Mutating a minibinder against chorismate dehydratase

The binder covered a patch of chorismate dehydratase made of two helical stretches and the loops beside them. This surface mixes tyrosines, a leucine and alanines with charged side chains, including several lysines and an arginine.

Target sequence: MLFGKIDYLNLLPFHVFLKRYPLQNAVKKSIEYKKGVPSKLCKDLYYARVDAAVISSVESRRSKYKTLDFGICSKKGVKSVLVRKNSPKRLDPASMSSNMLSKILSLDGEVIIGDNALKAYLKDGKDAFYDMGEVWNAKTGLPFVFGRFTYIKNKSGYKKLVKEFLKHKIKIPRYIIENYAATRGVKSSDIKWYLNFISYKMGIKEKKSLKKFLNEAKKFNFDPK

The starting design, a helical minibinder of 89 residues: MDREDKLLLLRLFAGEISPDEQFPRFYRLYKAGKYGRAYRFMQESFVAFEAAGEKTGKSAAERERLRALYDKMMADEDFRAFFASFNDN

Computed backbone of the complex, before any changes:
């Protein structure tokens, strides 16, 4: 079991869960070693450097991949997947799904994702940005799925792990929140607030939304490489 | 290190030093259980990695860390003996 870890706050509950989950020590060490942004993890999974990762939802459609009903989802606003208003159009090389979403939504400006986007949102305020989860919800009435748990092998092991993660809301120890707040340059209260906008269980609405998004993405002949 | 740790370390290291076009060749051997050949392929890949320098796209600090890890693996008799035990050379 070799898992690639997203190095963003939006998956912090899963990282905390993994620390307590009964895994071999080598597997736990490899999780910290194979961390990165969505675009790096997409490549690592594609070339089989890892067996599973939460990758961009548009990449998860490849026929060689298998998926579980665990994703990085928002009902409405996500606060960390943004287009800066009144800025030159610029894509973010870290996220294929966010770049594709900005095209589908016809939003003009700089695409900013992840912890840097959250920090910018907190600094400059909501009126400086289009929140792409919010815009998608306003257009479709649906939540959005930014990333999805994707694997190549070990279905039973990952299915069990994901089932246990999705059972209960994960309590994050205060010292862990404080460490992430310090390294990300935000307040601990901002992290707690931010995580309230993120959900992980893919129900009927999330799966419907992902299908709609992937169908729209086909119109652009998307190649996630 | 037990057996699984040695195999995991080999795969992780080969993944870090190999370019995208080269790693699938390593992994084909590894997935087939040809661990002696996979190990030797990793050693050859590290020679190419060192020769490539900045062209690897990795910082000098990261390249030094990977060299130190490689040297530690090559100094580990248990690690070397495990991969030498395979008759797939």

All structures and outcomes here were predicted by a model, and none was measured in an experiment. At each step, a script mutated the best design so far, which I call the incumbent. Mutated positions always belong to the binder.

Step 1. Glutamate 4 to phenylalanine and aspartate 20 to glutamate were predicted to weaken binding greatly. In the first helix, Glu4 had hydrogen-bonded to target Gln24. In the second, Asp20 had rested against target Tyr47 and formed a salt bridge with Arg49. The variant could not be placed reliably on the target. Phenylalanine's side chain cannot make that hydrogen bond, and glutamate holds its charge farther out than aspartate, so either could have been responsible.

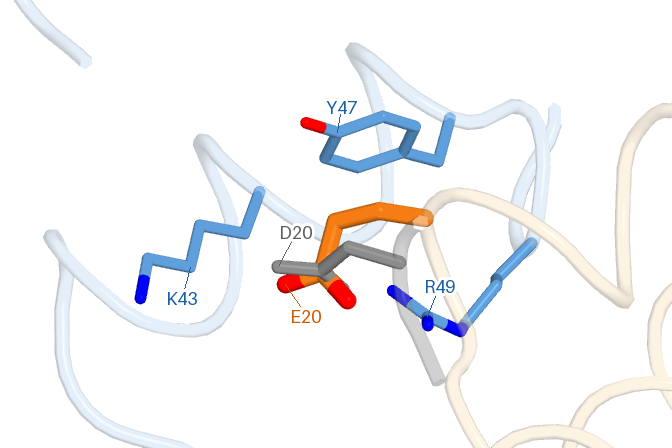
Aspartate 20 to glutamate on the earlier design's pose, with the old side chain gray, the new one orange, and target Lys43, Tyr47 and Arg49 blue. Dashes in these pictures mark polar contacts in a single prediction; the text goes by what most predictions agree on, which may be fewer bonds.

Step 2. For glycine 15 to glutamate, glutamate 16 to isoleucine and proline 19 to tyrosine, the computed change in binding was a large decrease. The Gly15 backbone had hydrogen-bonded to target Arg49, which Pro19 only grazed, while Glu16 had touched target Tyr33 and paired with Lys34. No dependable complex emerged. A side chain at position 15 may have crowded the arginine, and isoleucine could not keep the salt bridge.

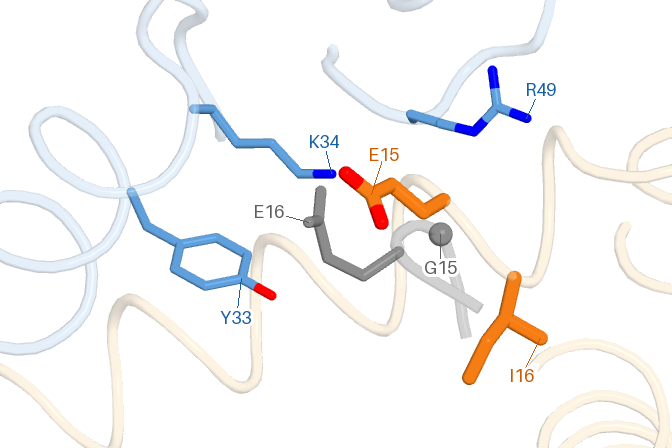
Glutamate 16 to isoleucine and glycine 15 to glutamate on the earlier pose, with target Tyr33, Lys34 and Arg49.

Step 3. Between the incumbent and the tyrosine 27 to arginine variant, the better predicted binder was the incumbent. Tyr27, in the second helix, had lain against target Ala48, and the variant's placement was uncertain. A flat ring probably covers that small nonpolar residue better than a flexible, charged chain does.

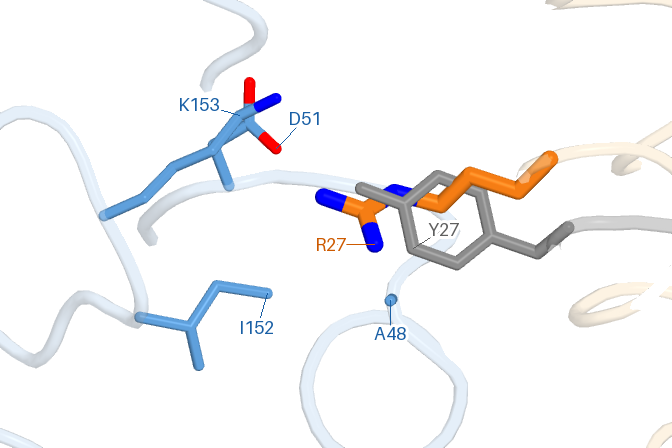
Tyrosine 27 to arginine, with target Ala48, Asp51, Ile152 and Lys153.

Step 4. With aspartate 20 to glutamate, arginine 65 to glutamate and leucine 66 to tyrosine in place, modelled binding was far weaker than the incumbent's. From the fourth helix, Arg65 had leaned on target Tyr33 and Leu66 had just reached it. The model found no convincing arrangement for the variant, so I could not separate changes there from a disturbed salt bridge between Asp20 and target Arg49.

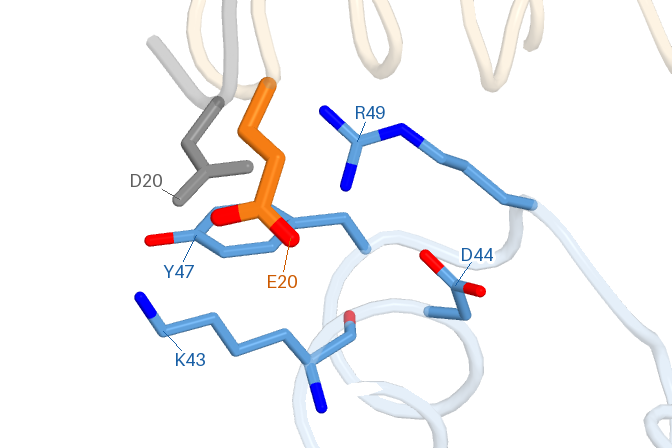
Aspartate 20 to glutamate on the earlier pose, near target Lys43, Asp44, Tyr47 and Arg49.

Step 5. Leucine 12 to tyrosine, aspartate 20 to leucine and tyrosine 27 to phenylalanine were expected to weaken binding sharply. Leu12, in the first helix, had sat among target Leu2, Ser30, Tyr33 and Lys34. The variant had no well-defined binding position. Plausible costs included burying a hydroxyl at position 12 and removing the charge that faced target Arg49, while position 27 at least kept a ring.

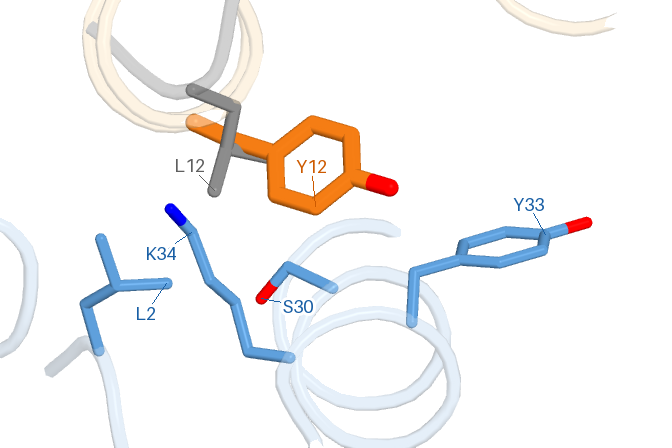
Leucine 12 to tyrosine, among target Leu2, Ser30, Tyr33 and Lys34.

Step 6. Arginine 11 to methionine with phenylalanine 23 to isoleucine gave a large decrease in predicted binding. Arg11, in the first helix, had touched target Leu2, hydrogen-bonded to the Ala48 backbone and paired with Asp51, despite the like charge of target Lys153 nearby. Phe23 had covered target Tyr47 and Arg49. The variant's contacts were unresolved, but methionine lacks arginine's charged tip and isoleucine lacks a broad aromatic face, so both may have hurt.

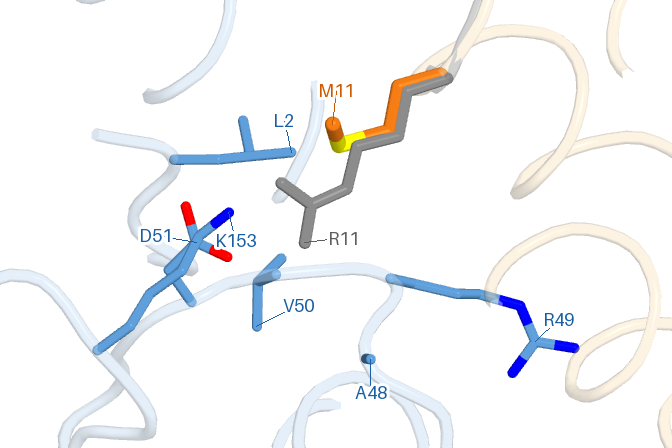
Arginine 11 to methionine on the earlier pose, with target residues including Leu2, Ala48, Asp51 and Lys153.

Step 7. Of the incumbent and a variant carrying proline 24 to isoleucine and methionine 73 to tyrosine, the better computed binder was the variant, which became the new incumbent. Ile24 met target Tyr47 as the proline had, and neither residue at position 73 touched the target consistently. The contacts therefore did not explain the gain. Removing a proline may have steadied the second helix, but neither mutation was tested alone.

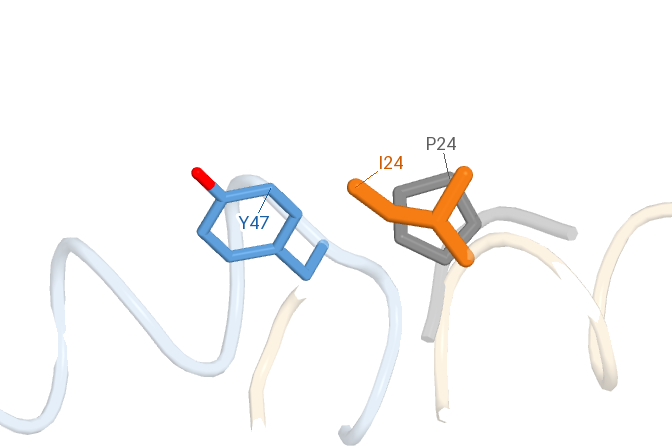
Proline 24 to isoleucine, beside target Tyr47.

Step 8. With aspartate 5 to glycine, leucine 12 to phenylalanine and aspartate 20 to glutamate, predicted binding was much weaker than the incumbent's. Asp5 had skimmed target Gln24 and Ala26, Leu12 had contacted target Ser30 and Lys34, and Asp20 had bridged both target Lys43 and Arg49. No trustworthy placement remained. Glycine could have loosened the first helix, or either larger side chain could have fitted poorly.

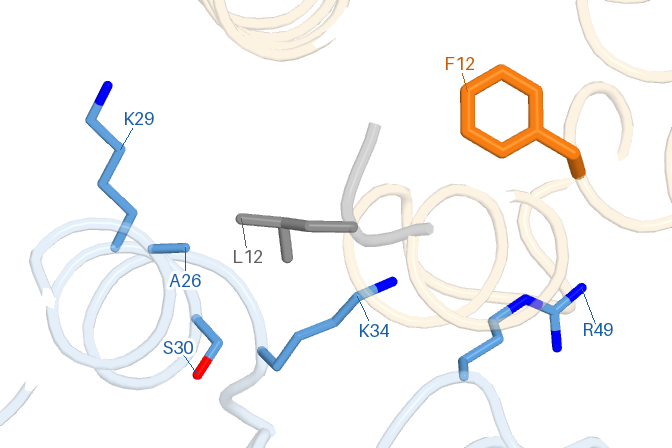
Leucine 12 to phenylalanine on the earlier pose, with target Ala26, Lys29, Ser30, Lys34 and Arg49.

Step 9. Proline 19 to aspartate, glycine 36 to alanine and leucine 69 to phenylalanine were predicted to strengthen binding, and all three were carried forward. In the loop after the first helix, Asp19 made a backbone hydrogen bond to target Arg49, which proline had hardly reached. Phe69 settled against target Tyr33, whereas leucine had made no lasting contact. Ala36 stayed off the interface but may have stabilized the third helix. Any of these could have contributed.

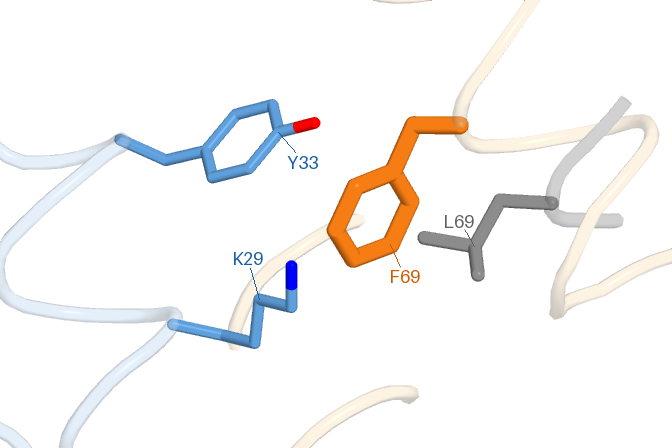
Leucine 69 to phenylalanine, with target Lys29 and Tyr33.

Step 10. For glycine 15 to aspartate and aspartate 20 to tryptophan, the modelled change was a steep drop in binding. Gly15 and Asp20 had both engaged target Arg49, with Asp20 also meeting target Lys43 and Tyr47. The model could not settle on a complex. Tryptophan cannot replace those salt bridges, and position 15 may have had no room for a side chain, even one opposite in charge to the arginine.

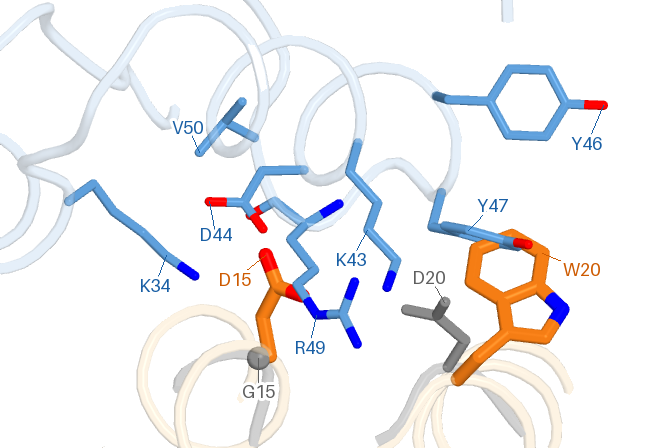
Aspartate 20 to tryptophan and glycine 15 to aspartate on the earlier pose, with target residues including Lys34, Lys43, Tyr47 and Arg49.

Step 11. Set against the arginine 11 to tyrosine variant, the incumbent was by far the better predicted binder. Tyr11 kept the contact with target Leu2 and the hydrogen bond to the Ala48 backbone, and it added packing against Arg49. However, the salt bridge to target Asp51 disappeared. Elsewhere, binder Glu4 lost its bond to target Gln24, and binder Glu16 its packing against target Lys34. This single mutation suggested that the charge pair was worth more than extra packing.

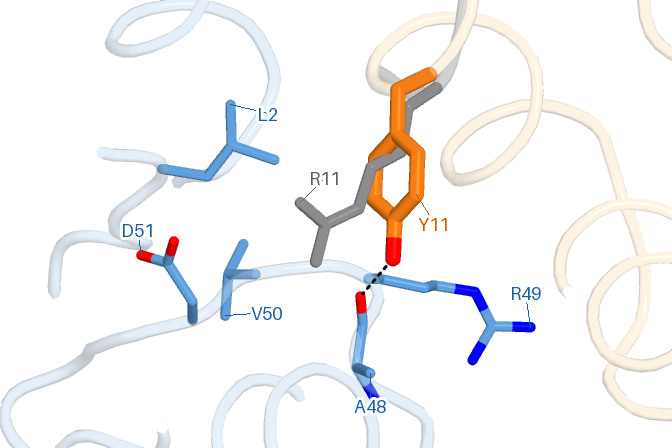
Arginine 11 to tyrosine, with target Leu2, Ala48, Arg49, Val50 and Asp51.

Step 12. With leucine 12 to phenylalanine alone, computed binding was stronger, and the variant became the incumbent. Leucine had been touching target Ser30 and Lys34, while the ring reached Leu2 and Tyr33 as well. Filling that space apparently outweighed binder Glu16 losing its packing and salt bridge with target Lys34. The same mutation had appeared in step 8, so that loss probably came from its companions or from the earlier background.

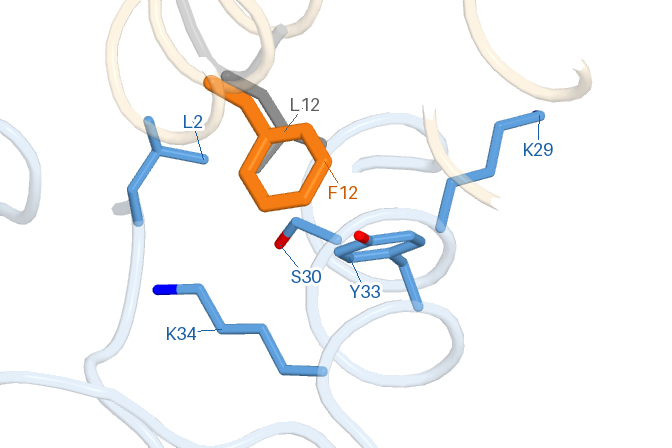
Leucine 12 to phenylalanine, among target Leu2, Lys29, Ser30, Tyr33 and Lys34.

Step 13. Aspartate 5 to histidine, arginine 11 to glutamate and phenylalanine 23 to aspartate were expected to weaken binding severely. By now Asp5 hydrogen-bonded to the backbone of target Asn25 and Ala26, and Phe23 lay across target Tyr47, Ala48 and Arg49. The variant had no reliable bound structure. Likely problems were losing those hydrogen bonds, pointing an acid at target Asp51 and trading a nonpolar ring for a small charged group.

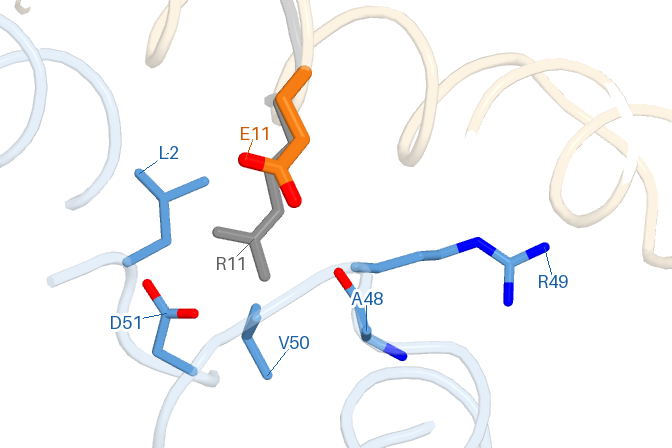
Arginine 11 to glutamate on the earlier pose, with target Leu2, Ala48, Arg49, Val50 and Asp51.

Step 14. For phenylalanine 12 to isoleucine, the predicted change in binding was a decrease. Ile12 still touched target Leu2, Ser30 and Lys34 and added a backbone hydrogen bond to Lys34, but it missed Tyr33. Binder Leu9 also left target Lys29, and binder Arg11 came near the like charge of target Lys153. Binder Glu16 regained its salt bridge with target Lys34, so once more the ring seemed to matter more than that pair.

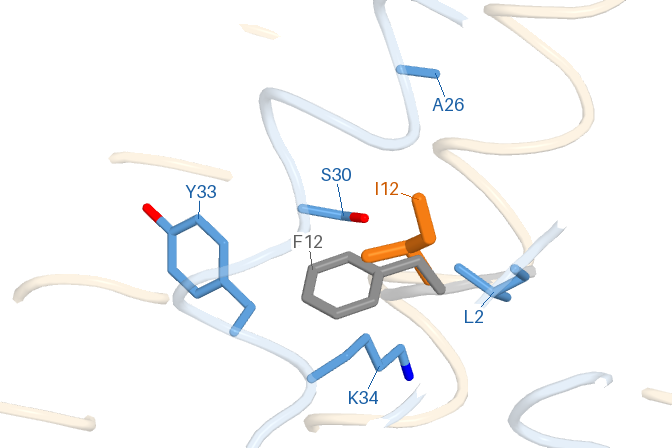
Phenylalanine 12 to isoleucine, with target Leu2, Ala26, Ser30, Tyr33 and Lys34.

Step 15. Between the incumbent and a variant with aspartate 5 to threonine, glutamate 62 to tyrosine and leucine 66 to methionine, the predictions strongly favored the incumbent. Glu62 had only brushed target Tyr33, Val37 and Pro38, while Leu66 had pressed against Tyr33. Where the variant sat was unclear. Asp5 had bonded to the backbone at the start of a target helix, where negative charge is generally favorable, so neutral threonine was one possible cause.

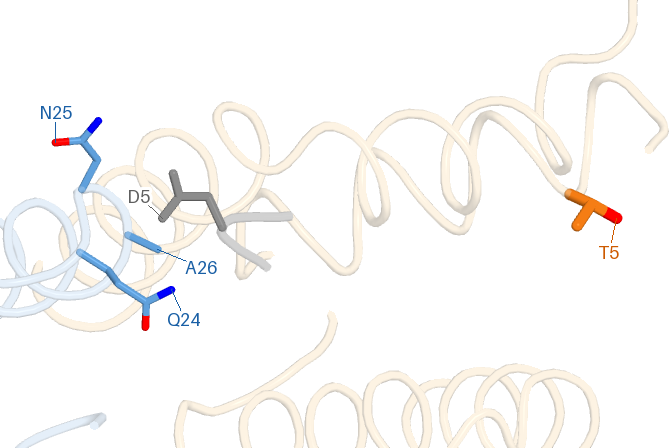
Aspartate 5 to threonine on the earlier pose, with target Gln24, Asn25 and Ala26.

Step 16. With serine 18 to asparagine in place, modelled binding was weaker than the incumbent's. This loop position kept its backbone hydrogen bond to target Arg49, so its own contacts did not account for the result. Elsewhere, binder Leu9 and Glu16 came away from target Lys29 and Tyr33 respectively, and binder Arg11 approached target Lys153. A changed loop may have shifted the first helix.

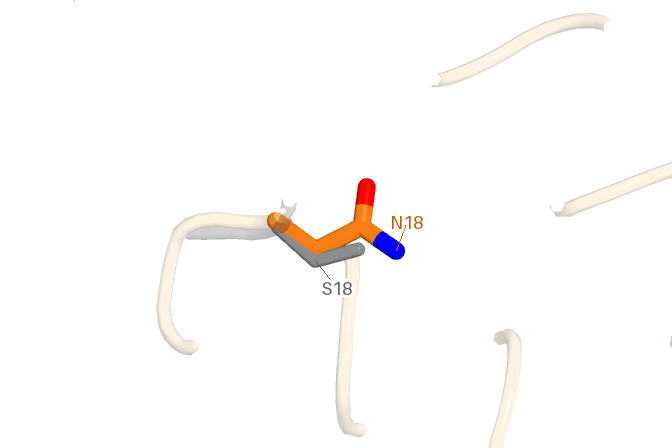
Serine 18 to asparagine, with no target residue near enough to be drawn.

Step 17. Aspartate 5 to alanine and glutamate 16 to aspartate were predicted to weaken binding greatly. Asp5 had held the backbone of target Asn25 and Ala26, and Glu16 had rested on target Tyr33, near the like charge of Asp44. No credible complex was obtained. Alanine's side chain cannot hydrogen-bond, and the shorter aspartate may have fallen short of the tyrosine, but their effects could not be separated.

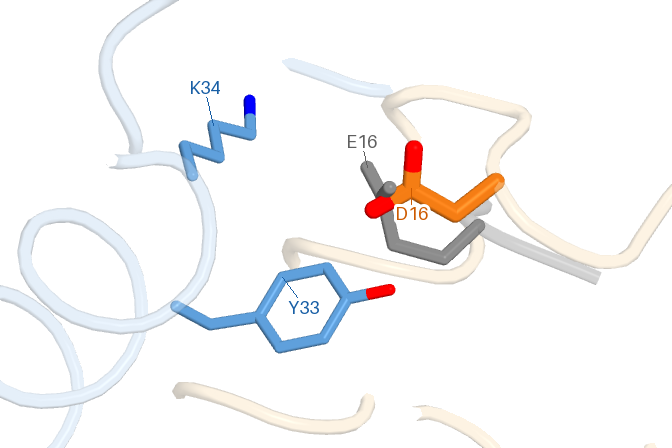
Glutamate 16 to aspartate on the earlier pose, beside target Tyr33 and Lys34.

Step 18. Arginine 11 to phenylalanine, leucine 66 to tyrosine and phenylalanine 69 to lysine gave a large decrease in computed binding. The binder moved to a different position, with Phe11 against target Met96, Tyr66 grazing target Lys218, and Lys69 against target Asn221 and Phe222. Removing the salt bridge to target Asp51 while altering two residues that had covered target Tyr33 probably undermined the original site.

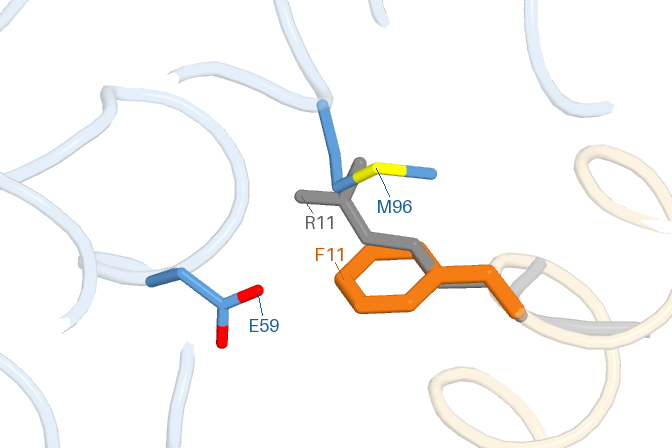
Arginine 11 to phenylalanine, with the old binder laid onto the new pose, near target Glu59 and Met96.

The best design overall was the incumbent from step 12: MDREDKLLLLRFFAGEISDDEQFIRFYRLYKAGKYARAYRFMQESFVAFEAAGEKTGKSAAERERLRAFYDKYMADEDFRAFFASFNDN

It differed from the start by Phe12, Asp19, Ile24, Ala36, Phe69 and Tyr73, and it was predicted to bind far better. Its interface was modelled with confidence, and in it binder Tyr73 reached target Lys29.

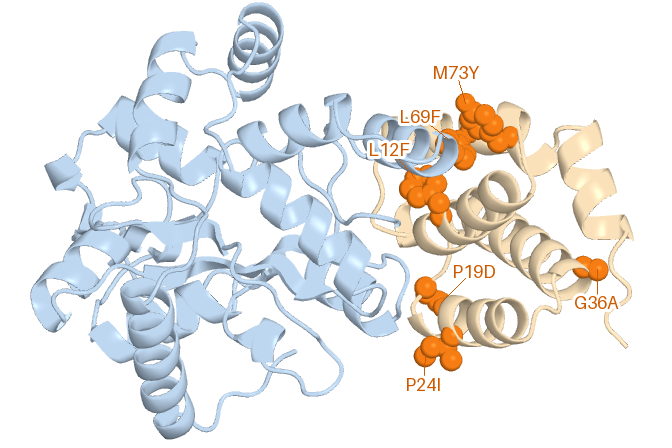
The whole final complex, with the target pale blue, the binder pale orange and the side chains that differ from the start as orange spheres.

Against this target, the predictions favored an arginine at binder position 11 to pair with target Asp51, and a phenylalanine at 12 to span target Leu2, Ser30, Tyr33 and Lys34. They also preferred tyrosine to arginine at 27, over target Ala48, and serine to asparagine at 18. Single mutations supported each of these choices.

With less certainty, because the mutations came in groups, they favored aspartate at 5 against the target backbone, aspartate at 20 for target Lys43 and Arg49, and binder Gly15 and Asp19 offering their backbones to that same arginine. They likewise favored nonpolar cover for the target's tyrosines, with binder Phe23 and Ile24 on Tyr47, and binder Leu66 and Phe69 on Tyr33. The changes to avoid, on these predictions, were removing the positive charge at 11 or the ring at 12 and, more tentatively, adding an acidic side chain at 15 or replacing Asp5 or Asp20, the latter even with glutamate.